# Shaping a minibinder against a BrnT family toxin

A methionine sits on a helix of this BrnT family toxin from Coriobacteriia, its greasy side chain flanked by lysine, glutamine and arginine. A 94-residue minibinder lays its sheet against that helix and a neighboring strand. All structures and binding effects described here are computed, not measured in a laboratory.

Target sequence: MRILWDKDKARVNEEKRGVTFEEAAEVLAGSCIAFASNANGEKRFRAVARIRGEYLTVIYADRHGTRRIISARHSSPKERQMYERYNDQRA

Starting binder, the first running best: SEKERLEKAKEIVIELLKKYNLELVKLEGSDDGIFYFYVKNKKGERFMMILYAEDDEVFIIIFPLDGKDRRDIPLAADIEKDLENFEKGLKKIQ

The predicted pose of the binder on its target:
């Protein structure tokens, strides 16, 4: 699996949301819950994970086994609940 | 409404679990509009399914609880628009 992103989008995302695309890549490379977020004409996915005490959500596209990070943010309360529930059940 | 769409989707999930002979062990809901289905197949394998609505989509996701890689199970981003993909996932876990 390859993970790519646009450097300018990463800079803007960090400025606006305080999350680096390096952190987003950690989410995608590690244990996360990921699911499709079918946005009008392009397959997009959301990945949710906890990294160093922070809950992060990564929006990415998947093309031919290459994942392109589109945005990253701190997770919503629903996403956080889902992630905690899933991990509790797997223990 | 989002709430009505989610409740309708919940009933569809319950019906499909019966169709594919999957045992609904427990169904939990939250006031935040998330449903957690705890499901068991004939082999005793356990799954959690998460149903929730966000951004005009109603997501249904199947998560194995017994160590299987969930990447082998089709993910359904919008049960209202892609019910067939969810059914493929159910067939794989039955």
């Amino acid at each position: 699996m390859r993970i790519l992103w646009d450097k300018d989008k990463a800079r803007v995302n960090e400025e606006k949301r305080g999350v680096t695309f390096e952190e987003a890549a950690e989410v995608l490379a590690g244990s996360c819950i990921a699911f499709a977020s079918n946005a009008n004409g392009e397959k997009r996915f959301r990945a949710v994970a906890r990294i160093r005490g922070e809950y992060l959500t990564v929006i990415y596209a998947d093309r031919h086994g290459t994942r392109r990070i589109i945005s990253a943010r701190h997770s919503s309360p629903k996403e956080r609940q889902m992630y905690e529930r899933y991990n509790d059940q797997r223990a | 409404s989002e709430k009505e769409r989610l409740e309708k989707a919940k009933e569809i999930v319950i019906e499909l679990l019966k169709k594919y002979n999957l045992e609904l062990v427990k169904l939990e809901g939250s006031d935040d509009g998330i449903f957690y289905f705890y499901v068991k197949n004939k082999k005793g394998e356990r799954f959690m399914m998460i149903l929730y609505a966000e951004d005009d989509e109603v997501f249904i996701i199947i998560f194995p609880l017994d160590g299987k890689d969930r990447r082998d199970i089709p993910l359904a981003a919008d049960i209202e628009k892609d019910l067939e993909n969810f059914e493929k996932g159910l067939k794989k876990i039955q």

## Leucine 75 to phenylalanine

Problem: Is leucine 75 to phenylalanine tolerated without loss of predicted affinity?

Solution: Yes, predicted affinity is about unchanged. This loop leucine only grazes target Ala34, and phenylalanine finds no lasting partner. Binder Tyr52 also leaves target Phe35. The starting design stays.

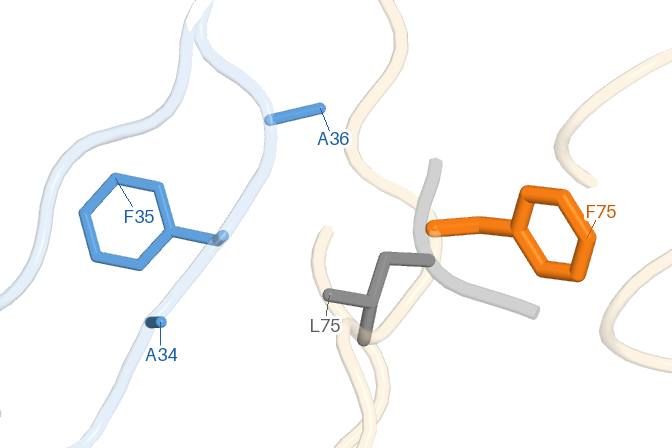
Leucine 75 (gray) to phenylalanine (orange), with target Ala34, Phe35 and Ala36 in blue. In every panel, a dashed line is a polar contact in that particular model; a bond that most other predictions lack is treated as absent in the text.

## Tyrosine 36 to aspartate

Problem: Is the tyrosine 36 to aspartate design better, worse or the same as the running best?

Solution: Predicted worse. The tyrosine, on strand 2, rests against target Arg85, while the aspartate design cannot be placed reliably. An opposite charge apparently cannot replace the ring's broad surface.

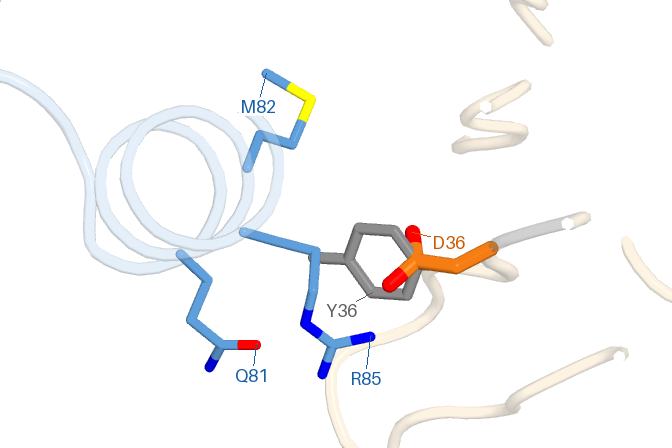
Tyrosine 36 to aspartate, overlaid on the earlier pose, with target Gln81, Met82 and Arg85.

## Alanine 53 to methionine, alanine 76 to glutamine

Problem: How would alanine 53 to methionine with alanine 76 to glutamine change the interaction?

Solution: They are predicted to strengthen it, and both enter the running best. Position 53 keeps its backbone hydrogen bond to target Lys78, while loop position 76, previously free, bonds to the backbone of target Ala36. Binder Tyr36 gains packing against target Gln81, and binder Tyr38 loses its bond to target Arg85. Anchoring the loop may help, but neither substitution is tested alone.

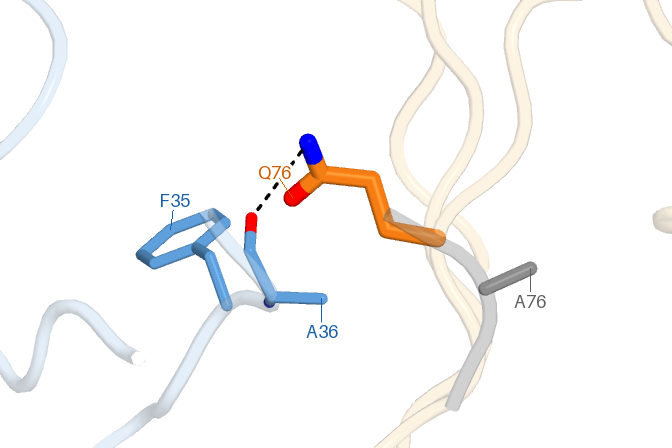
Alanine 76 to glutamine, with target Phe35 and Ala36.

## Phenylalanine 63 and glycine 67 to tryptophan

Problem: Does changing phenylalanine 63 and glycine 67 to tryptophan give the better predicted binder?

Solution: No, predicted worse. On strand 4, the larger ring keeps target Ile33, Phe35 and Tyr86 and adds Met82, but loop position 67 loses its backbone hydrogen bond to target Arg90. Either crowding or the loss of glycine's flexibility could be responsible.

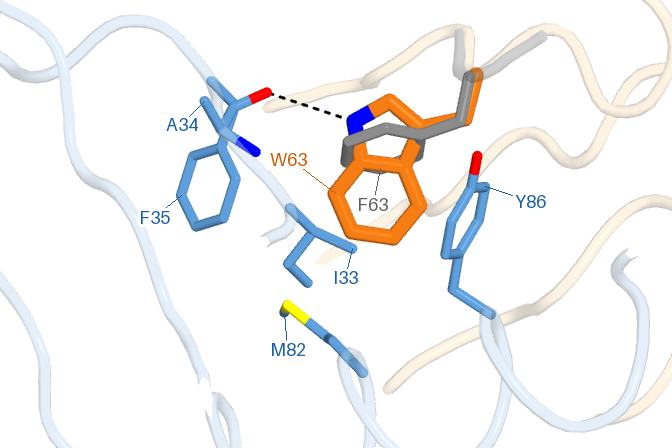
Phenylalanine 63 to tryptophan, with target Ile33, Phe35, Met82 and Tyr86.

## Arginine 70 to lysine, isoleucine 73 to valine

Problem: Are arginine 70 to lysine and isoleucine 73 to valine tolerated?

Solution: Yes, with similar predicted affinity, though neither is kept. Loop position 70 trades target Gly30 for Tyr86, and valine meets target Phe45 as isoleucine does. Both substitutions preserve side-chain character.

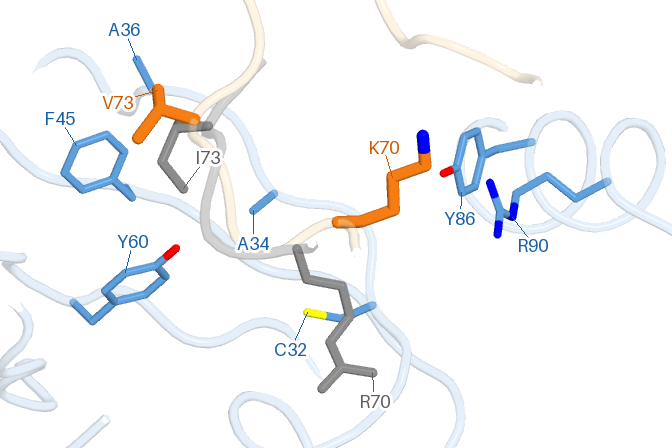
Arginine 70 to lysine and isoleucine 73 to valine, with target Phe45 and Tyr86.

## Leucine 65 to tyrosine, arginine 71 to glutamate

Problem: Is leucine 65 to tyrosine plus arginine 71 to glutamate better, worse or the same?

Solution: Worse, by prediction. In the running best, loop residue Leu65 lies against target Tyr86 and Gln89 and bonds through its backbone to target Arg90, while binder Arg71 touches target Met1. The new design's placement is too uncertain for contacts to explain the loss.

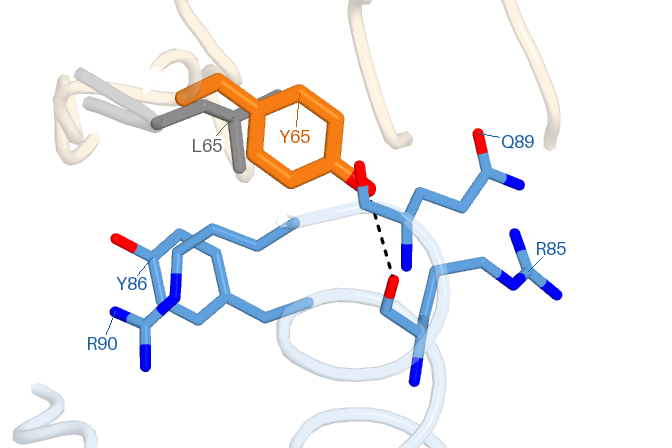
Leucine 65 to tyrosine, with target Tyr86, Gln89 and Arg90.

## Arginine 71 to leucine

Problem: How would arginine 71 to leucine change the interaction?

Solution: Little change is expected, and the running best stands. Contact with target Met1 gives way to a brush with target Tyr86, and binder Arg46 gains a hydrogen bond to the backbone of target Gln89. A positive charge at 71 seems dispensable.

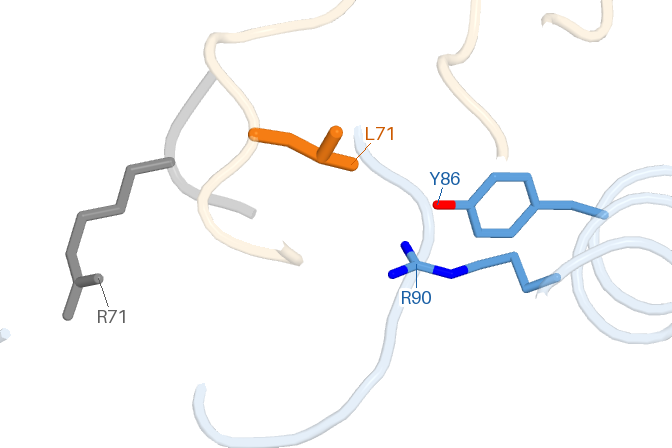
Arginine 71 to leucine, with the earlier binder overlaid on the new pose beside target Tyr86 and Arg90.

## Arginine 71 to glutamate, glutamine 76 to proline

Problem: Is arginine 71 to glutamate with glutamine 76 to proline predicted to bind better?

Solution: No, predicted worse. Position 71 loses target Met1, and proline, which cannot donate a hydrogen bond, merely skims target Ala36. The binder shifts, its Leu75 meeting target Phe45 and its Tyr36 leaving target Gln81. The lost bond to Ala36 is a plausible cause, but glutamate may contribute.

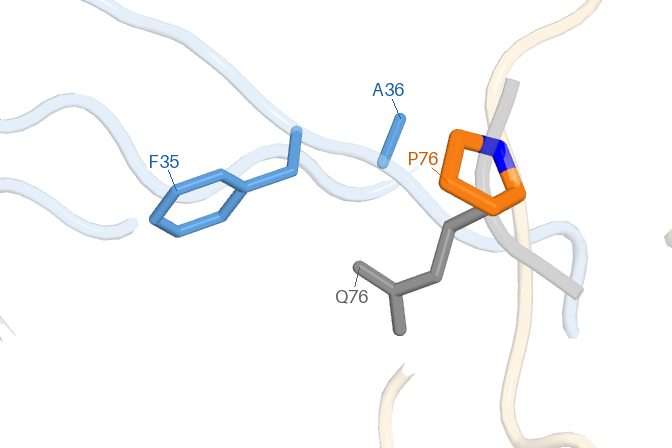
Glutamine 76 to proline, with target Phe35 and Ala36.

## Aspartate 32 to leucine

Problem: Is aspartate 32 to leucine tolerated without loss of predicted affinity?

Solution: Yes, and predicted affinity even improves greatly, making this the running best. The loop aspartate hydrogen-bonds to target Gln81, whereas leucine nestles against target Pro77, Lys78 and Gln81. Binder Ile34 also reaches target Met82, although binder Arg70 nears the like-charged target Arg90. Proline's ring and the carbon stems of lysine and glutamine probably form a greasy patch that leucine covers well.

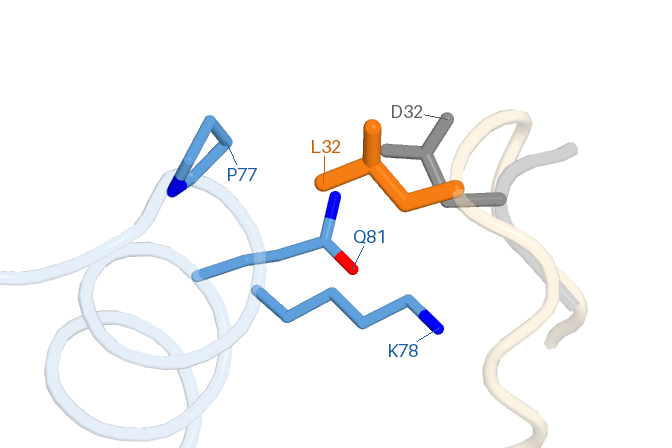
Aspartate 32 to leucine, with target Pro77, Lys78 and Gln81.

## Isoleucine 34 to arginine

Problem: Is isoleucine 34 to arginine better, worse or the same for binding?

Solution: Predicted far worse. The isoleucine, on strand 2, sits against target Lys78 and Met82, and no dependable arrangement emerges with arginine. It likely spoils nonpolar packing and brings positive charge beside the lysine.

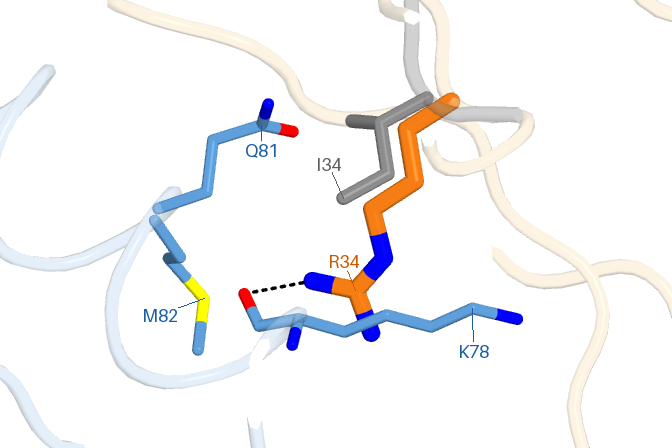
Isoleucine 34 to arginine, with target Lys78, Gln81 and Met82.

## Aspartate 82 to glutamate

Problem: How would changing binder aspartate 82 to glutamate affect the interaction?

Solution: No real change is predicted, so aspartate stays. Neither acid makes sustained contact with the target from this loop.

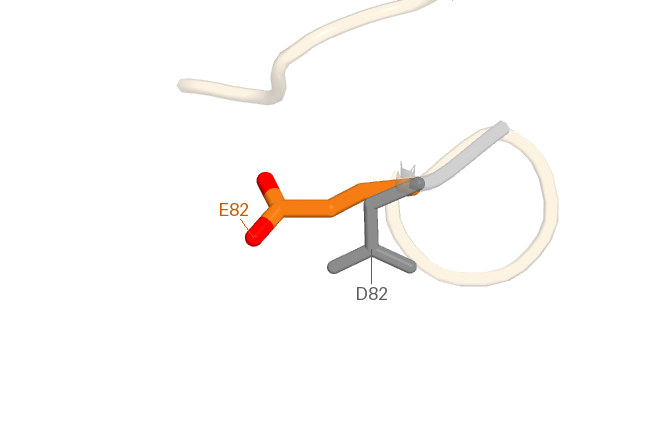
Aspartate 82 to glutamate, with no target residue near enough to draw.

## Tyrosine 36 to leucine, aspartate 66 to tyrosine

Problem: Is tyrosine 36 to leucine with aspartate 66 to tyrosine predicted to bind better?

Solution: No, predicted worse. Leucine keeps target Arg85 but gives up tyrosine's packing and hydrogen bond with target Gln81. Loop position 66, previously free, only brushes target Arg90. New contacts from binder Glu28 to target Arg85 and binder Arg46 to target Gln89 do not compensate. The earlier aspartate result casts suspicion on position 36, though this pair cannot settle it.

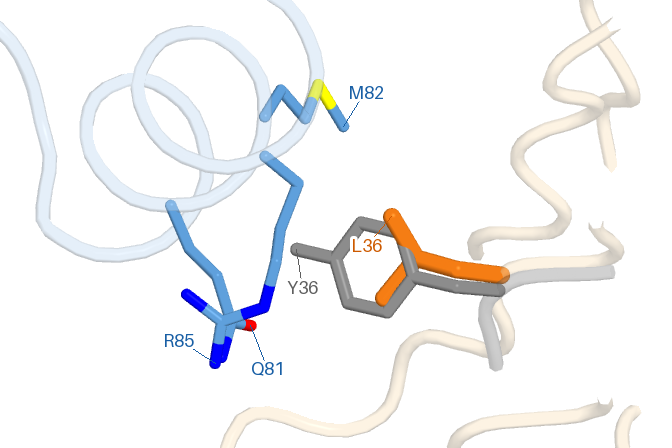
Tyrosine 36 to leucine, with target Gln81, Met82 and Arg85.

## Aspartate 31 to serine

Problem: Is aspartate 31 to serine tolerated?

Solution: Yes, with predicted affinity about unchanged, though it is not kept. The loop aspartate hardly reaches target Gln81 and serine makes no persistent contact, so little seems at stake.

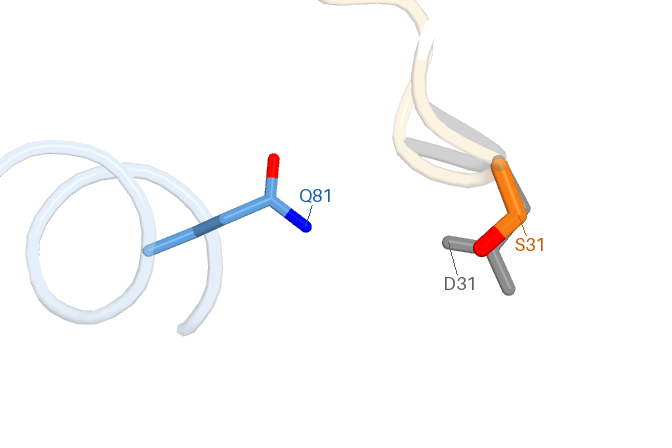
Aspartate 31 to serine, with target Gln81.

## Leucine 32 to histidine

Problem: Is leucine 32 to histidine better, worse or the same as the running best?

Solution: Predicted worse. Histidine retains target Gln81 but loses Pro77 and Lys78. Like aspartate, it is more polar than leucine, supporting the idea that this patch prefers a nonpolar partner.

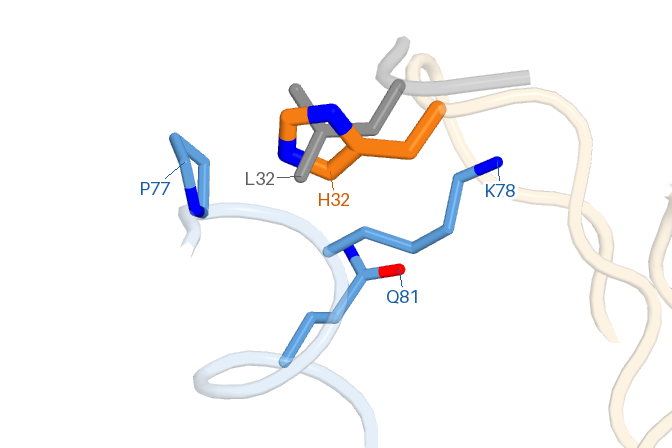
Leucine 32 to histidine, with target Pro77, Lys78 and Gln81.

## Aspartate 31 to tryptophan

Problem: How would aspartate 31 to tryptophan change the interaction?

Solution: It is predicted to weaken it. Both residues only graze target Gln81, and binder Arg70 moves away from the like-charged target Arg90. These contacts do not explain the loss.

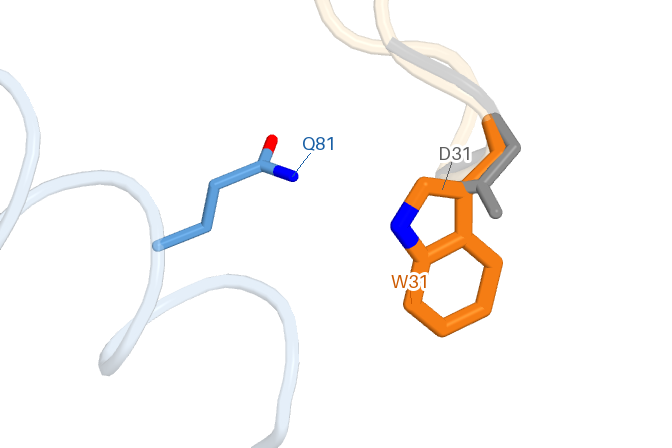
Aspartate 31 to tryptophan, with target Gln81.

## Isoleucine 50 to proline

Problem: Is the isoleucine 50 to proline design predicted to be the better binder?

Solution: Yes, predicted better, and it becomes the running best. Both residues meet target Met82 from strand 3. Binder Asp31 gains a hydrogen bond to target Gln81, binder Arg70 draws away from target Arg90, and binder Ile34 loses target Met82. Proline usually disrupts strands, but here it may subtly adjust how the sheet sits.

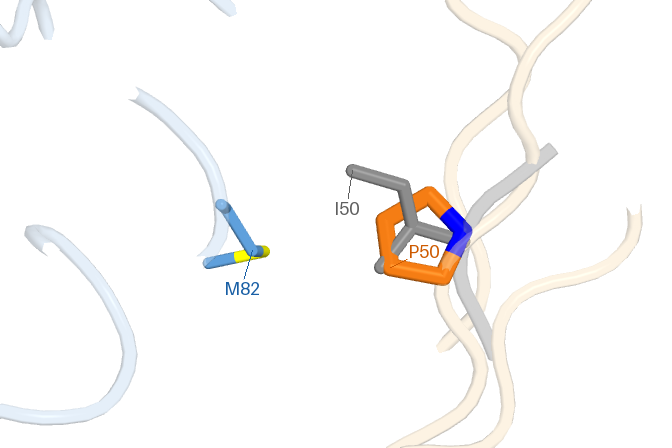
Isoleucine 50 to proline, with target Met82.

## What this target wants

The best design overall carries Leu32, Pro50, Met53 and Gln76, and is predicted to bind far better than the start.

Final sequence: SEKERLEKAKEIVIELLKKYNLELVKLEGSDLGIFYFYVKNKKGERFMMPLYMEDDEVFIIIFPLDGKDRRDIPLQADIEKDLENFEKGLKKIQ

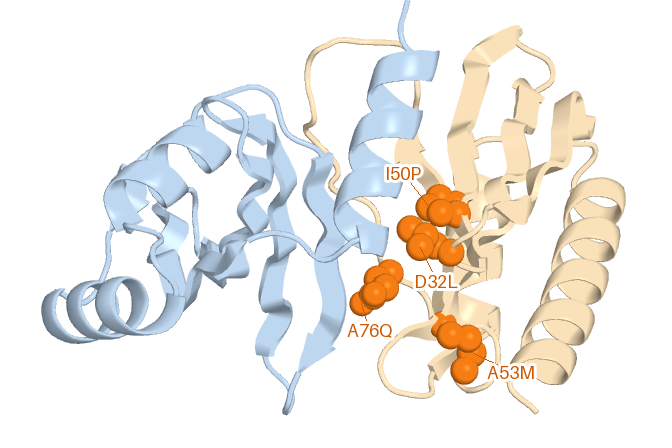
The final complex, with the target pale blue, the binder pale orange and the substituted side chains as orange spheres.

The predictions favor nonpolar cover for the target's helix: leucine at binder position 32 against Pro77, Lys78 and Gln81, isoleucine at 34 against Lys78, and proline at 50 against Met82. Tyrosine at 36 supplies both a ring for target Arg85 and a hydrogen bond to target Gln81.

On evidence from paired substitutions only, they also favor binder Phe63 and Leu65 around target Tyr86, glycine at 67, and Met53 together with Gln76, whose backbone bonds to target Ala36. Binder positions 70, 73, 75 and 82 accept the mild substitutions tried.

The predictions argue against polar residues at 32, arginine at 34, losing the ring at 36 and tryptophan at 31, and less certainly against glutamate at 71 and proline at 76.